The target is a K-box domain-containing protein from Aegilops tauschii subsp. strangulata, and the sequence here may be just one domain of it. The site joins a positively charged helical stretch (K18, R21, K22, R25, R28) to the region from N101 to L111, with E10 and Q14 nearby.

The target sequence: MLVIPELEQEVKLQSESKSTRKELRHLRMERDSVEDTIHRLEWSLQFEDLTENEKGKLLSEHDNLLQKLKGIRCLLRDAQMQHHQKFHKVWGQLMKTGYQNSRFAHQVMYL

The starting binder, an antibody Fv: VH: QVQLVQSGAEVKKPGASVKVSCKASGYSITYYEMVWVRQAPGQGLEWMGDLDPYVDKTFYSENFKGRVTMTRDTSTSTVYMELSSLRSEDTAVYYCARFNDDDDSLDHWGQGTLVTVSS VL: DIQMTQSPSSLSASVGDRVTITCQASQDVAKQLSWYQQKPGKAPKLLIYYTDKLEDGVPSRFSGSGSGQDYTLTISSLQPEDFATYYCLQLRFLPSTFGQGTKLEIK

Backbone model:
């Protein structure tokens, strides 16, 4: 028998989970984009015939991208930790009520 | 403009495999799950499974588990559905559809791919 | 798996009629239900999402309602282009499940 008063909390948590999923997807896309650019720059530095001026410009951009990547990884770790803290209790509640087959429970598990 | 374009019709013998592609344009495929749905001739719609193409996680209907594989190639904005050990009852039109989790809907559909399994 | 039972399975109606199609879920789907229209040889088209929200570009004669296990699609004044098969889909539980469809035919 499911308690009706907790439905409002479930709906609110579903909305918050969707927001968190979007944040994580955005950060992961940004990370992947920066990593791809870094790999292309590293290939150019290793294999292309570059003038000293061109090489200097690419090395400077490479350093900037590494620092950006470090920042993105930090933001990702923090967002994942905040998600775990917020939704750990929700997972426990879903298991008690037999809603482990819900799309919401699946989405929370695999963030 | 969101568009899902599927690969062309296939004719297969029983026991073979088929791999249907679904190429997305007008959005980044990593933002949305992709769902595969099939429809046998004269029948209703049947959910096969879904793929979250960013985290590369899948959920398959038990009716297809062990025979279906859903994959993606983010560099070409394409998702794939492969169905193995084909039988005559797998003859159907196969659709990809974009799952919009803000709206809880399948808001865009591919044109469908007819797969015919005959001996 | 959640069973979705549509009623009626088929329906004959005239242009201008008010048509009601129902979808009953075997469990509470918490309004996570959408409606699709499919014409022969075409992919399904989203009409209504989250029970009662009209998809952009869908005529206002289409409306949805319901909660819990019971949901309804209504066409207020049937047009010639509305003759099609209609499906509900629940999205609360995995696997997501379609209703068996309702074929709407011209009388």
């Amino acid at each position: 028998m499911l308690v009706i008063p907790e439905l409002e909390q479930e709906v609110k948590l579903q909305s918050e989970s969707k927001s968190t999923r979007k944040e994580l997807r955005h950060l992961r896309m940004e990370r992947d984009s920066v990593e791809d650019t870094i790999h292309r720059l590293e290939w150019s530095l290793q294999f292309e015939d570059l003038t000293e001026n061109e090489k200097g410009k690419l090395l400077s951009e490479h350093d900037n991208l590494l620092q950006k990547l470090k920042g993105i990884r930090c933001l990702l770790r923090d967002a994942q930790m905040q998600h775990h803290q917020k939704f750990h209790k929700v997972w426990g509640q879903l298991m008690k009520t037999g809603y482990q087959n819900s799309r919401f429970a699946h989405q929370v598990m695999y963030l | 403009q969101v568009q899902l374009v599927q690969s062309g019709a296939e004719v297969k013998k029983p026991g073979a495999s088929v791999k249907v592609s679904c190429k997305a344009s007008g959005y980044s495929i990593t933002y949305y799950e992709m769902v595969w749905v099939r429809q046998a001739p004269g029948q209703g719609l049947e959910w096969m499974g879904d793929l979250d193409p960013y985290v590369d996680k899948t959920f398959y209907s038990e009716n297809f588990k062990g025979r279906v594989t859903m994959t993606r190639d983010t560099s070409t904005s394409t998702v794939y559905m492969e169905l193995s050990s084909l039988r005559s009852e797998d003859t159907a039109v196969y659709y990809c559809a974009r799952f919009n989790d803000d709206d809880d809907s399948l808001d865009h559909w591919g044109q469908g791919t007819l797969v015919t399994v005959s001996s | 798996d959640i069973q979705m039972t549509q009623s009626p399975s088929s329906l004959s109606a005239s242009v201008g009629d008010r048509v009601t199609i129902t979808c009953q879920a075997s469990q509470d789907v918490a309004k996570q239900l959408s409606w699709y229209q499919q014409k022969p040889g075409k992919a399904p088209k989203l009409l209504i999402y989250y029970t009662d929200k009209l998809e952009d570009g869908v005529p206002s004669r289409f409306s949805g309602s319901g909660s819990g296990q019971d949901y309804t699609l209504t066409i207020s004044s049937l047009q010639p282009e509305d003759f099609a098969t209609y499906y509900c889909l629940q999205l609360r539980f995995l696997p997501s499940t379609f209703g068996q469809g309702t074929k709407l035919e011209i009388k």

Binder residues are marked HC (heavy chain) or LC (light chain) and numbered sequentially along each chain. Unmarked residues are the target's. All structures and binding changes here are computed, with nothing measured in the lab. Each design is compared with the parent sequence, the best one so far.

## Arginine at HC 54

HC Y54, in CDR-H2, rests against R28 and hydrogen bonds to R31. True or false: with HC Y54→R, the binder no longer binds as well as the parent sequence.

False; it is predicted to bind better, and the mutation is carried forward. The arginine still lies against R28, despite their like charges, and hydrogen bonds to the backbone of Y110 and L111. Its long reach to that backbone probably outweighs the repulsion.

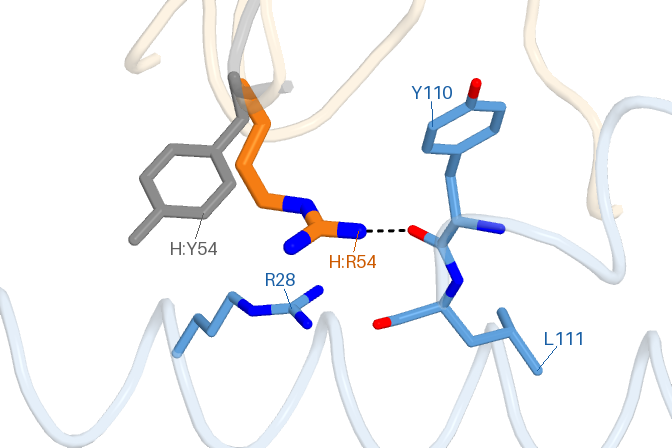
HC Y54→R near R28, Y110 and L111, with the old binder laid onto the new pose (old side chain gray, new one orange, target residues blue). These views use one predicted model apiece and draw its polar contacts as dashes; a bond that most other predictions lack is treated as absent in the text.

## Aspartates at HC 31 and LC 93

HC Y31 lies across R25, R28 and M29, hydrogen bonding to D32 and, through a backbone contact, to R25. LC F93 sits against S102. Would dropping HC Y31→D with LC F93→D mean missing a better binder?

No, drop it; predicted binding declines sharply, and no reliable pose emerges. Losing two aromatic surfaces may cost more than added negative charge can repay.

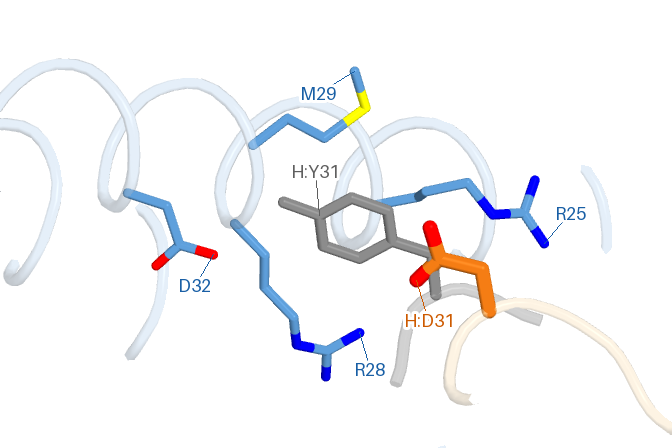
HC Y31→D with R25, R28, M29 and D32.

## HC 59, HC 104 and LC 91

HC F59 grazes H106, HC D104 forms a salt bridge with K18, and LC L91 makes a backbone hydrogen bond to R103. Would HC F59→T, HC D104→E and LC L91→D together help or hurt?

Hurt, and badly, in the prediction. The complex is too uncertain to show new contacts or single out a cause.

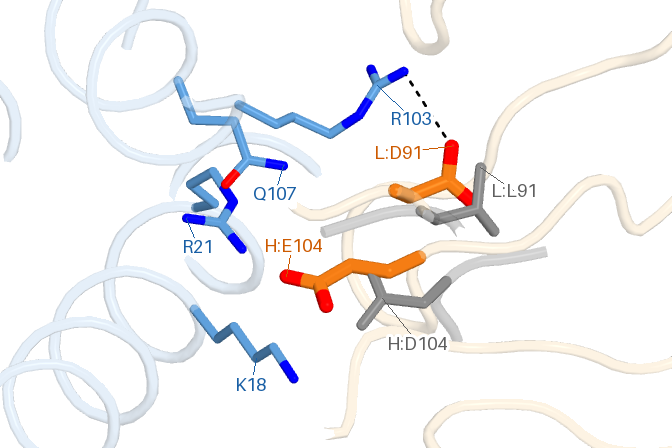
HC D104→E and LC L91→D with K18, R21, R103 and Q107.

## Tyrosine at LC 94

LC L94 pairs backbone to backbone with N101 and nestles against R103 and H106. True or false: LC L94→Y changes binding very little.

True, as modelled, so the parent sequence stays. Tyrosine keeps those contacts, touches S102 and hydrogen bonds to R103. Elsewhere some contacts appear while HC R54 and HC K57 lose their hold on Y110, so gains and losses may cancel.

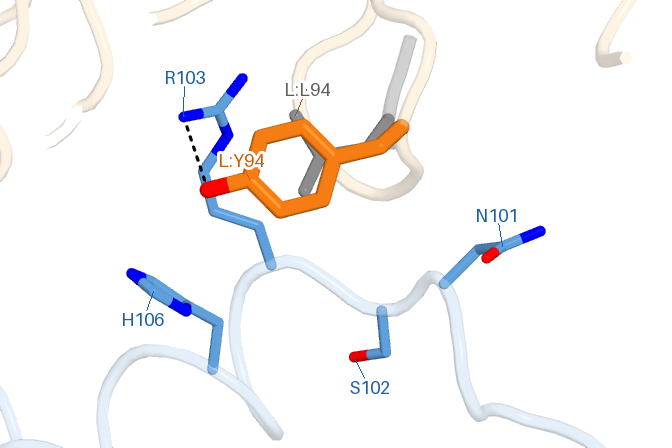
LC L94→Y with N101, S102, R103 and H106.

## Asparagines at HC 52 and HC 102

In the parent sequence, HC D52 has no stable target contact, and HC D102 forms a salt bridge with R25. Do HC D52→N and HC D102→N cost us anything?

No, the pair gains predicted binding, and both are carried forward. HC N52 brushes Y110, while HC N102 hydrogen bonds to R25 and the backbone of K18. An amide can both donate and accept hydrogen bonds, which may suit this spot, though either mutation could be responsible.

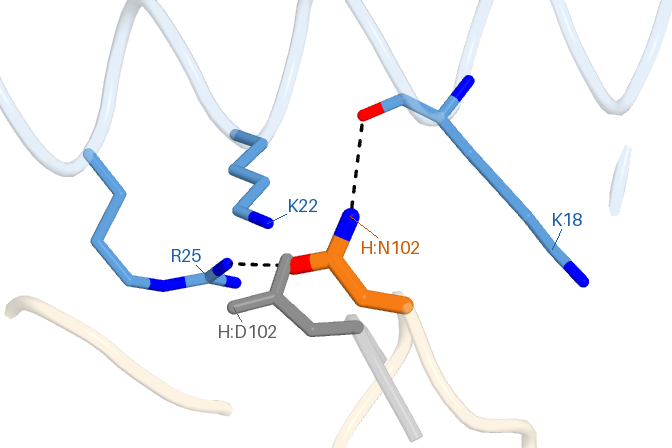
HC D102→N with K18, K22 and R25.

## HC 31, LC 32 and LC 92

HC Y31 spans R25, R28, M29 and D32, and LC Q32 hydrogen bonds to Q14. LC R92 forms a salt bridge with E10 and a backbone bond with R103. Would HC Y31→I, LC Q32→H and LC R92→Y be a step backward?

Yes, predicted binding worsens greatly. Histidine keeps the Q14 bond, but isoleucine touches only R25 and M29, and tyrosine offers E10 an uncharged hydrogen bond. Reduced coverage of the helix and the lost salt bridge are both plausible causes.

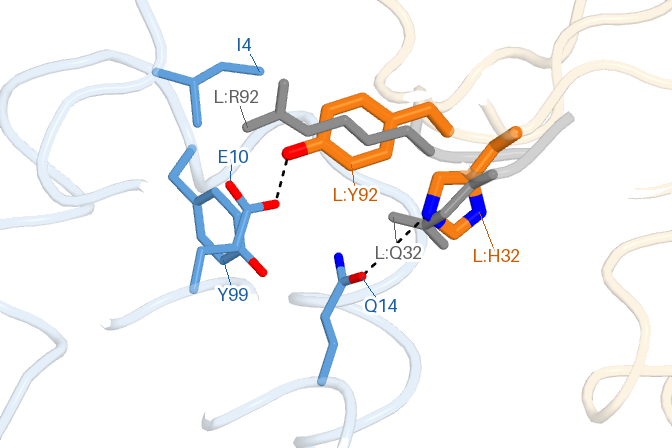
LC R92→Y and LC Q32→H with I4, E10, Q14 and Y99.

## Aspartate at HC 54

HC R54 lies beside the like-charged R28 and bonds to the Y110 backbone. True or false: with HC R54→D, the binder no longer binds as well.

True; it is expected to bind far less well, with no dependable pose. Aspartate complements R28 in charge, but it is short and cannot donate the hydrogen bond. Reach appears to matter more than charge matching here.

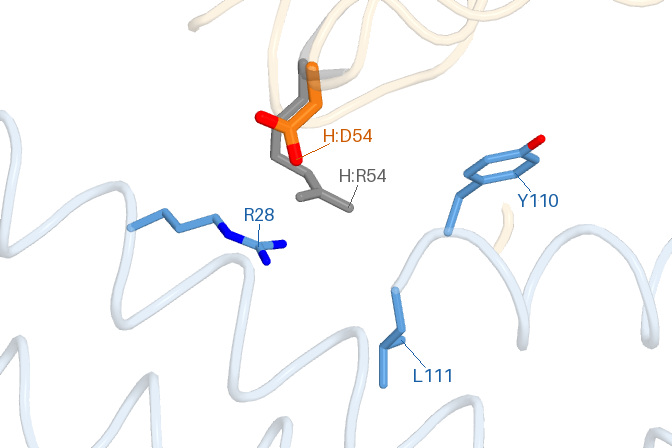
HC R54→D, laid onto the earlier design's pose, with R28, Y110 and L111.

## Tyrosine at HC 99

HC F99, in CDR-H3, presses against R103. Would dropping HC F99→Y mean missing a better binder?

No, it is predicted to bind about the same, and the parent sequence stands. The ring stays on R103 and the hydroxyl bonds to Q107, perhaps only replacing a bond to water.

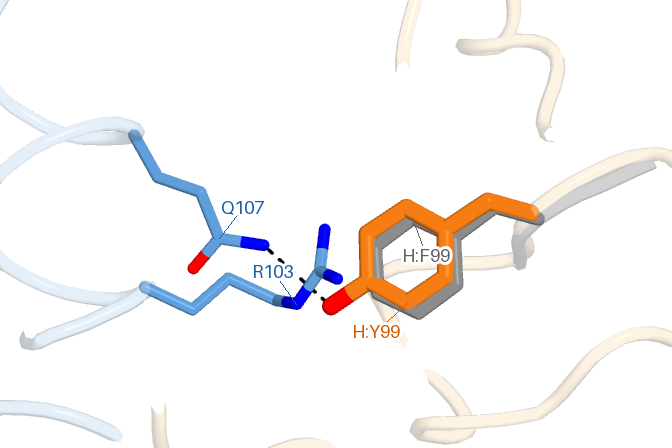
HC F99→Y with R103 and Q107.

## Proline at HC 104

HC D104 pairs its charge with K18. Would HC D104→P help or hurt?

Hurt, according to the prediction. Proline makes no lasting contact. HC D103 takes over the salt bridge, but HC N102 trades its hydrogen bonds for packing against K18 and K22. The rigid proline probably reshapes the loop.

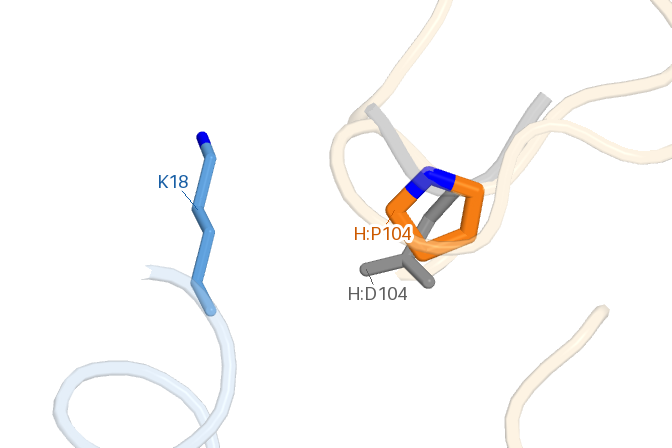
HC D104→P with K18.

## HC 32 and LC 94

HC Y32 leans on R25, while LC L94 contacts N101, R103 and H106. True or false: HC Y32→W with LC L94→V changes binding very little.

False; modelled binding deteriorates severely. Both new residues keep the old contacts, and although HC N102 loses its bond to the K18 backbone, the contacts don't explain so large a fall.

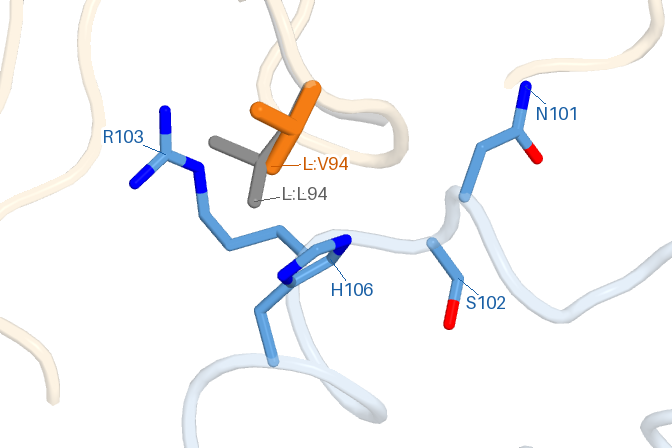
LC L94→V with N101, S102, R103 and H106.

## HC 29, HC 99 and LC 28

HC I29 has no consistent target contact, HC F99 rests on R103, and LC D28 skims L7. Do HC I29→V, HC F99→Y and LC D28→N cost us anything?

No, predicted binding improves, and all three join the parent sequence. HC Y99 again bonds to Q107, while the other two positions contact the target as little as before. Since the tyrosine alone made little difference, the gain seems to need at least one of its companions, for reasons the contacts don't reveal.

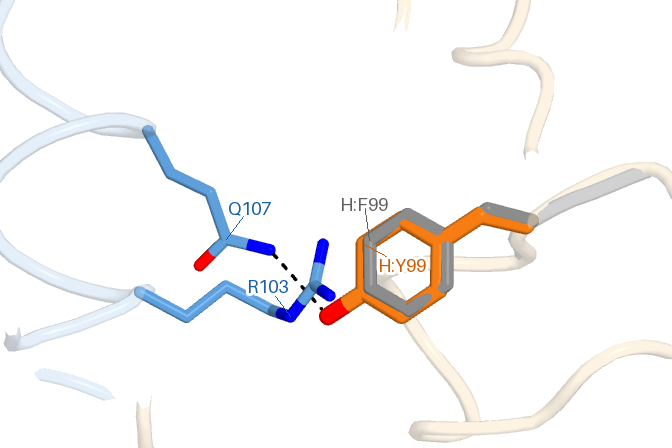
HC F99→Y with R103 and Q107.

## HC 54 and HC 102

HC R54 touches R28 and the Y110 backbone, and HC N102 bonds to R25 and the K18 backbone. Would HC R54→H with HC N102→K be a step backward?

Yes, a long one in the prediction, and no trustworthy pose remains. Histidine lacks arginine's reach, and lysine brings positive charge to an already positive helix. Either could be the cause.

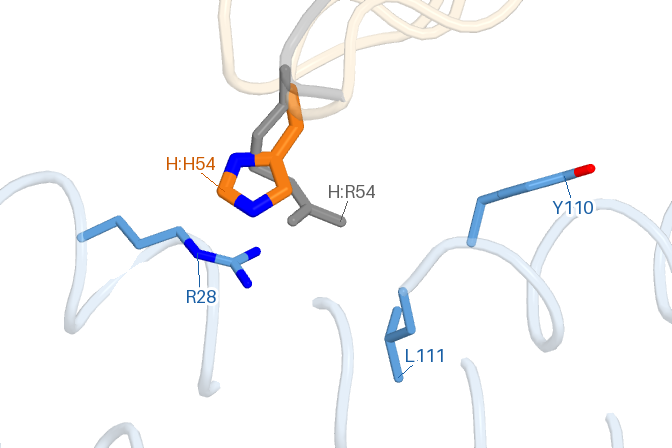
HC R54→H with R28, Y110 and L111.

## HC 31, HC 58 and HC 102

HC Y31 covers R25, R28, M29 and D32, HC T58 has no steady partner, and HC N102 links K18 and R25. True or false: with HC Y31→D, HC T58→A and HC N102→D, the binder no longer binds as well.

True, predicted binding weakens. HC D102 regains its salt bridge with R25 and HC E33 forms one with R103, but HC D31 touches only R25. Every design replacing HC Y31 has fared worse, suggesting its broad ring matters, though it has never been changed alone.

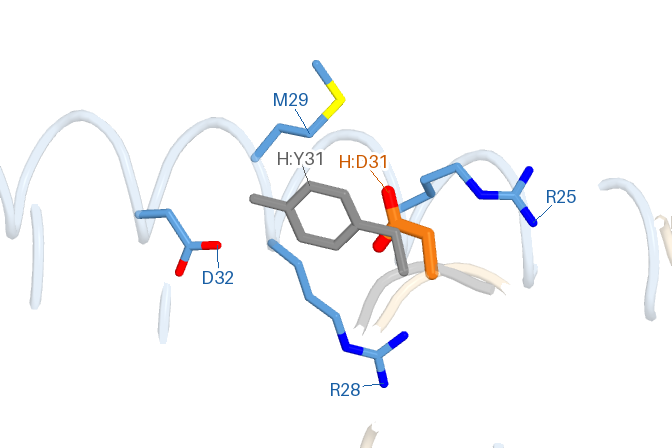
HC Y31→D with R25, R28, M29 and D32.

## Aromatics at HC 102 and LC 93

HC N102 hydrogen bonds to K18 and R25, while LC F93 only brushes N101 and R103. Would dropping HC N102→F with LC F93→Y mean missing a better binder?

No, drop it; computed binding declines. HC F102 spreads over K18, R21, K22 and R25 but loses the R25 hydrogen bond, and LC Y93 settles against S102. Extra packing may be a poor substitute for a polar partner on this charged surface, though the two mutations' effects can't be separated.

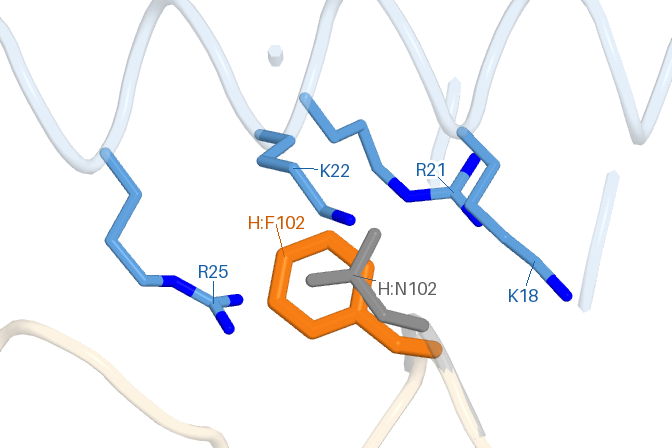
HC N102→F with K18, R21, K22 and R25.

## Asparagine at LC 32

LC Q32 hydrogen bonds to Q14. Would LC Q32→N help or hurt?

Neither, really, in the prediction, so the parent sequence is kept. The shorter amide loses Q14, while HC D101 gains a backbone bond to R21. The Q14 contact looks dispensable, or easily offset.

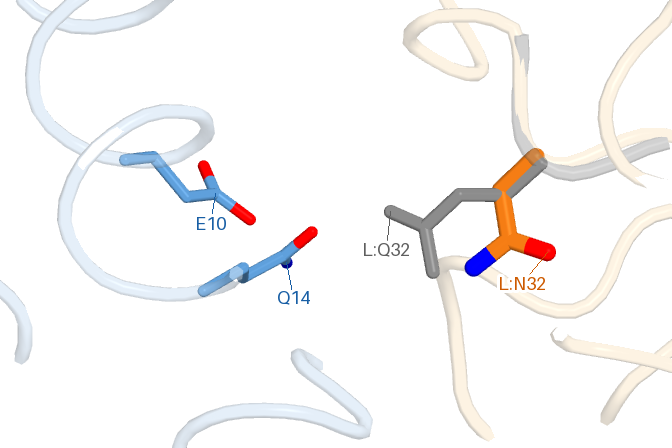
LC Q32→N with E10 and Q14.

## Glutamate at HC 104

HC D104 holds K18 in a salt bridge. True or false: HC D104→E changes binding very little.

True, as computed, and it is not adopted. Glutamate keeps the bridge and adds some packing on K18, so either acid seems to serve. The earlier steep drop involving this mutation therefore more likely came from HC F59→T, LC L91→D or the combination.

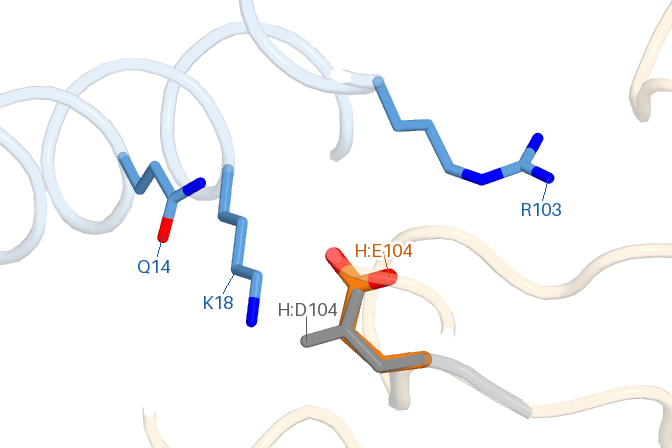
HC D104→E with Q14, K18 and R103.

## What the target wants

The best design carries HC I29→V, HC D52→N, HC Y54→R, HC F99→Y, HC D102→N and LC D28→N. It is predicted to bind far better than the start, with moderate confidence in the modelled interface.

Its sequence: VH: QVQLVQSGAEVKKPGASVKVSCKASGYSVTYYEMVWVRQAPGQGLEWMGDLNPRVDKTFYSENFKGRVTMTRDTSTSTVYMELSSLRSEDTAVYYCARYNDNDDSLDHWGQGTLVTVSS VL: DIQMTQSPSSLSASVGDRVTITCQASQNVAKQLSWYQQKPGKAPKLLIYYTDKLEDGVPSRFSGSGSGQDYTLTISSLQPEDFATYYCLQLRFLPSTFGQGTKLEIK

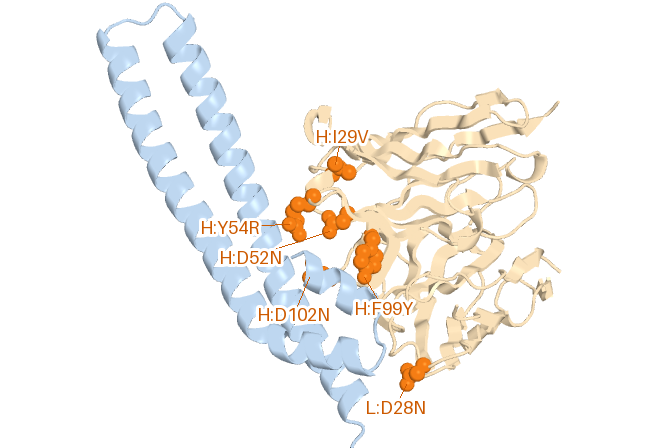
The final complex, with the target pale blue, the binder pale orange and side chains that differ from the start as orange spheres.

Along the positive helix, the predictions favor tyrosine at HC 31, lying across R25 to D32, and a small polar residue at HC 102, where the best design has asparagine. HC D101 pairs with R21 and R25, and either acid at HC 104 suits K18. HC 54 does best as arginine, reaching past R28 to the Y110 backbone.

R103 is the other hub of the modelled interface. It meets an acid at HC 50, either phenylalanine or tyrosine at HC 99, and hydrogen bonds from LC L91, LC R92 and LC S96. LC R92 also pairs with E10, and LC 94 accepts leucine or tyrosine against R103 and H106.

The predictions argue against aspartate at HC 54 and proline at HC 104. Less certainly, because these came in combinations, they discourage shrinking HC Y31, replacing LC R92, or putting lysine or phenylalanine at HC 102. Above all, they do not favor adding acids simply because the site is positive: reach, shape and well-placed hydrogen bonds appear to count at least as much.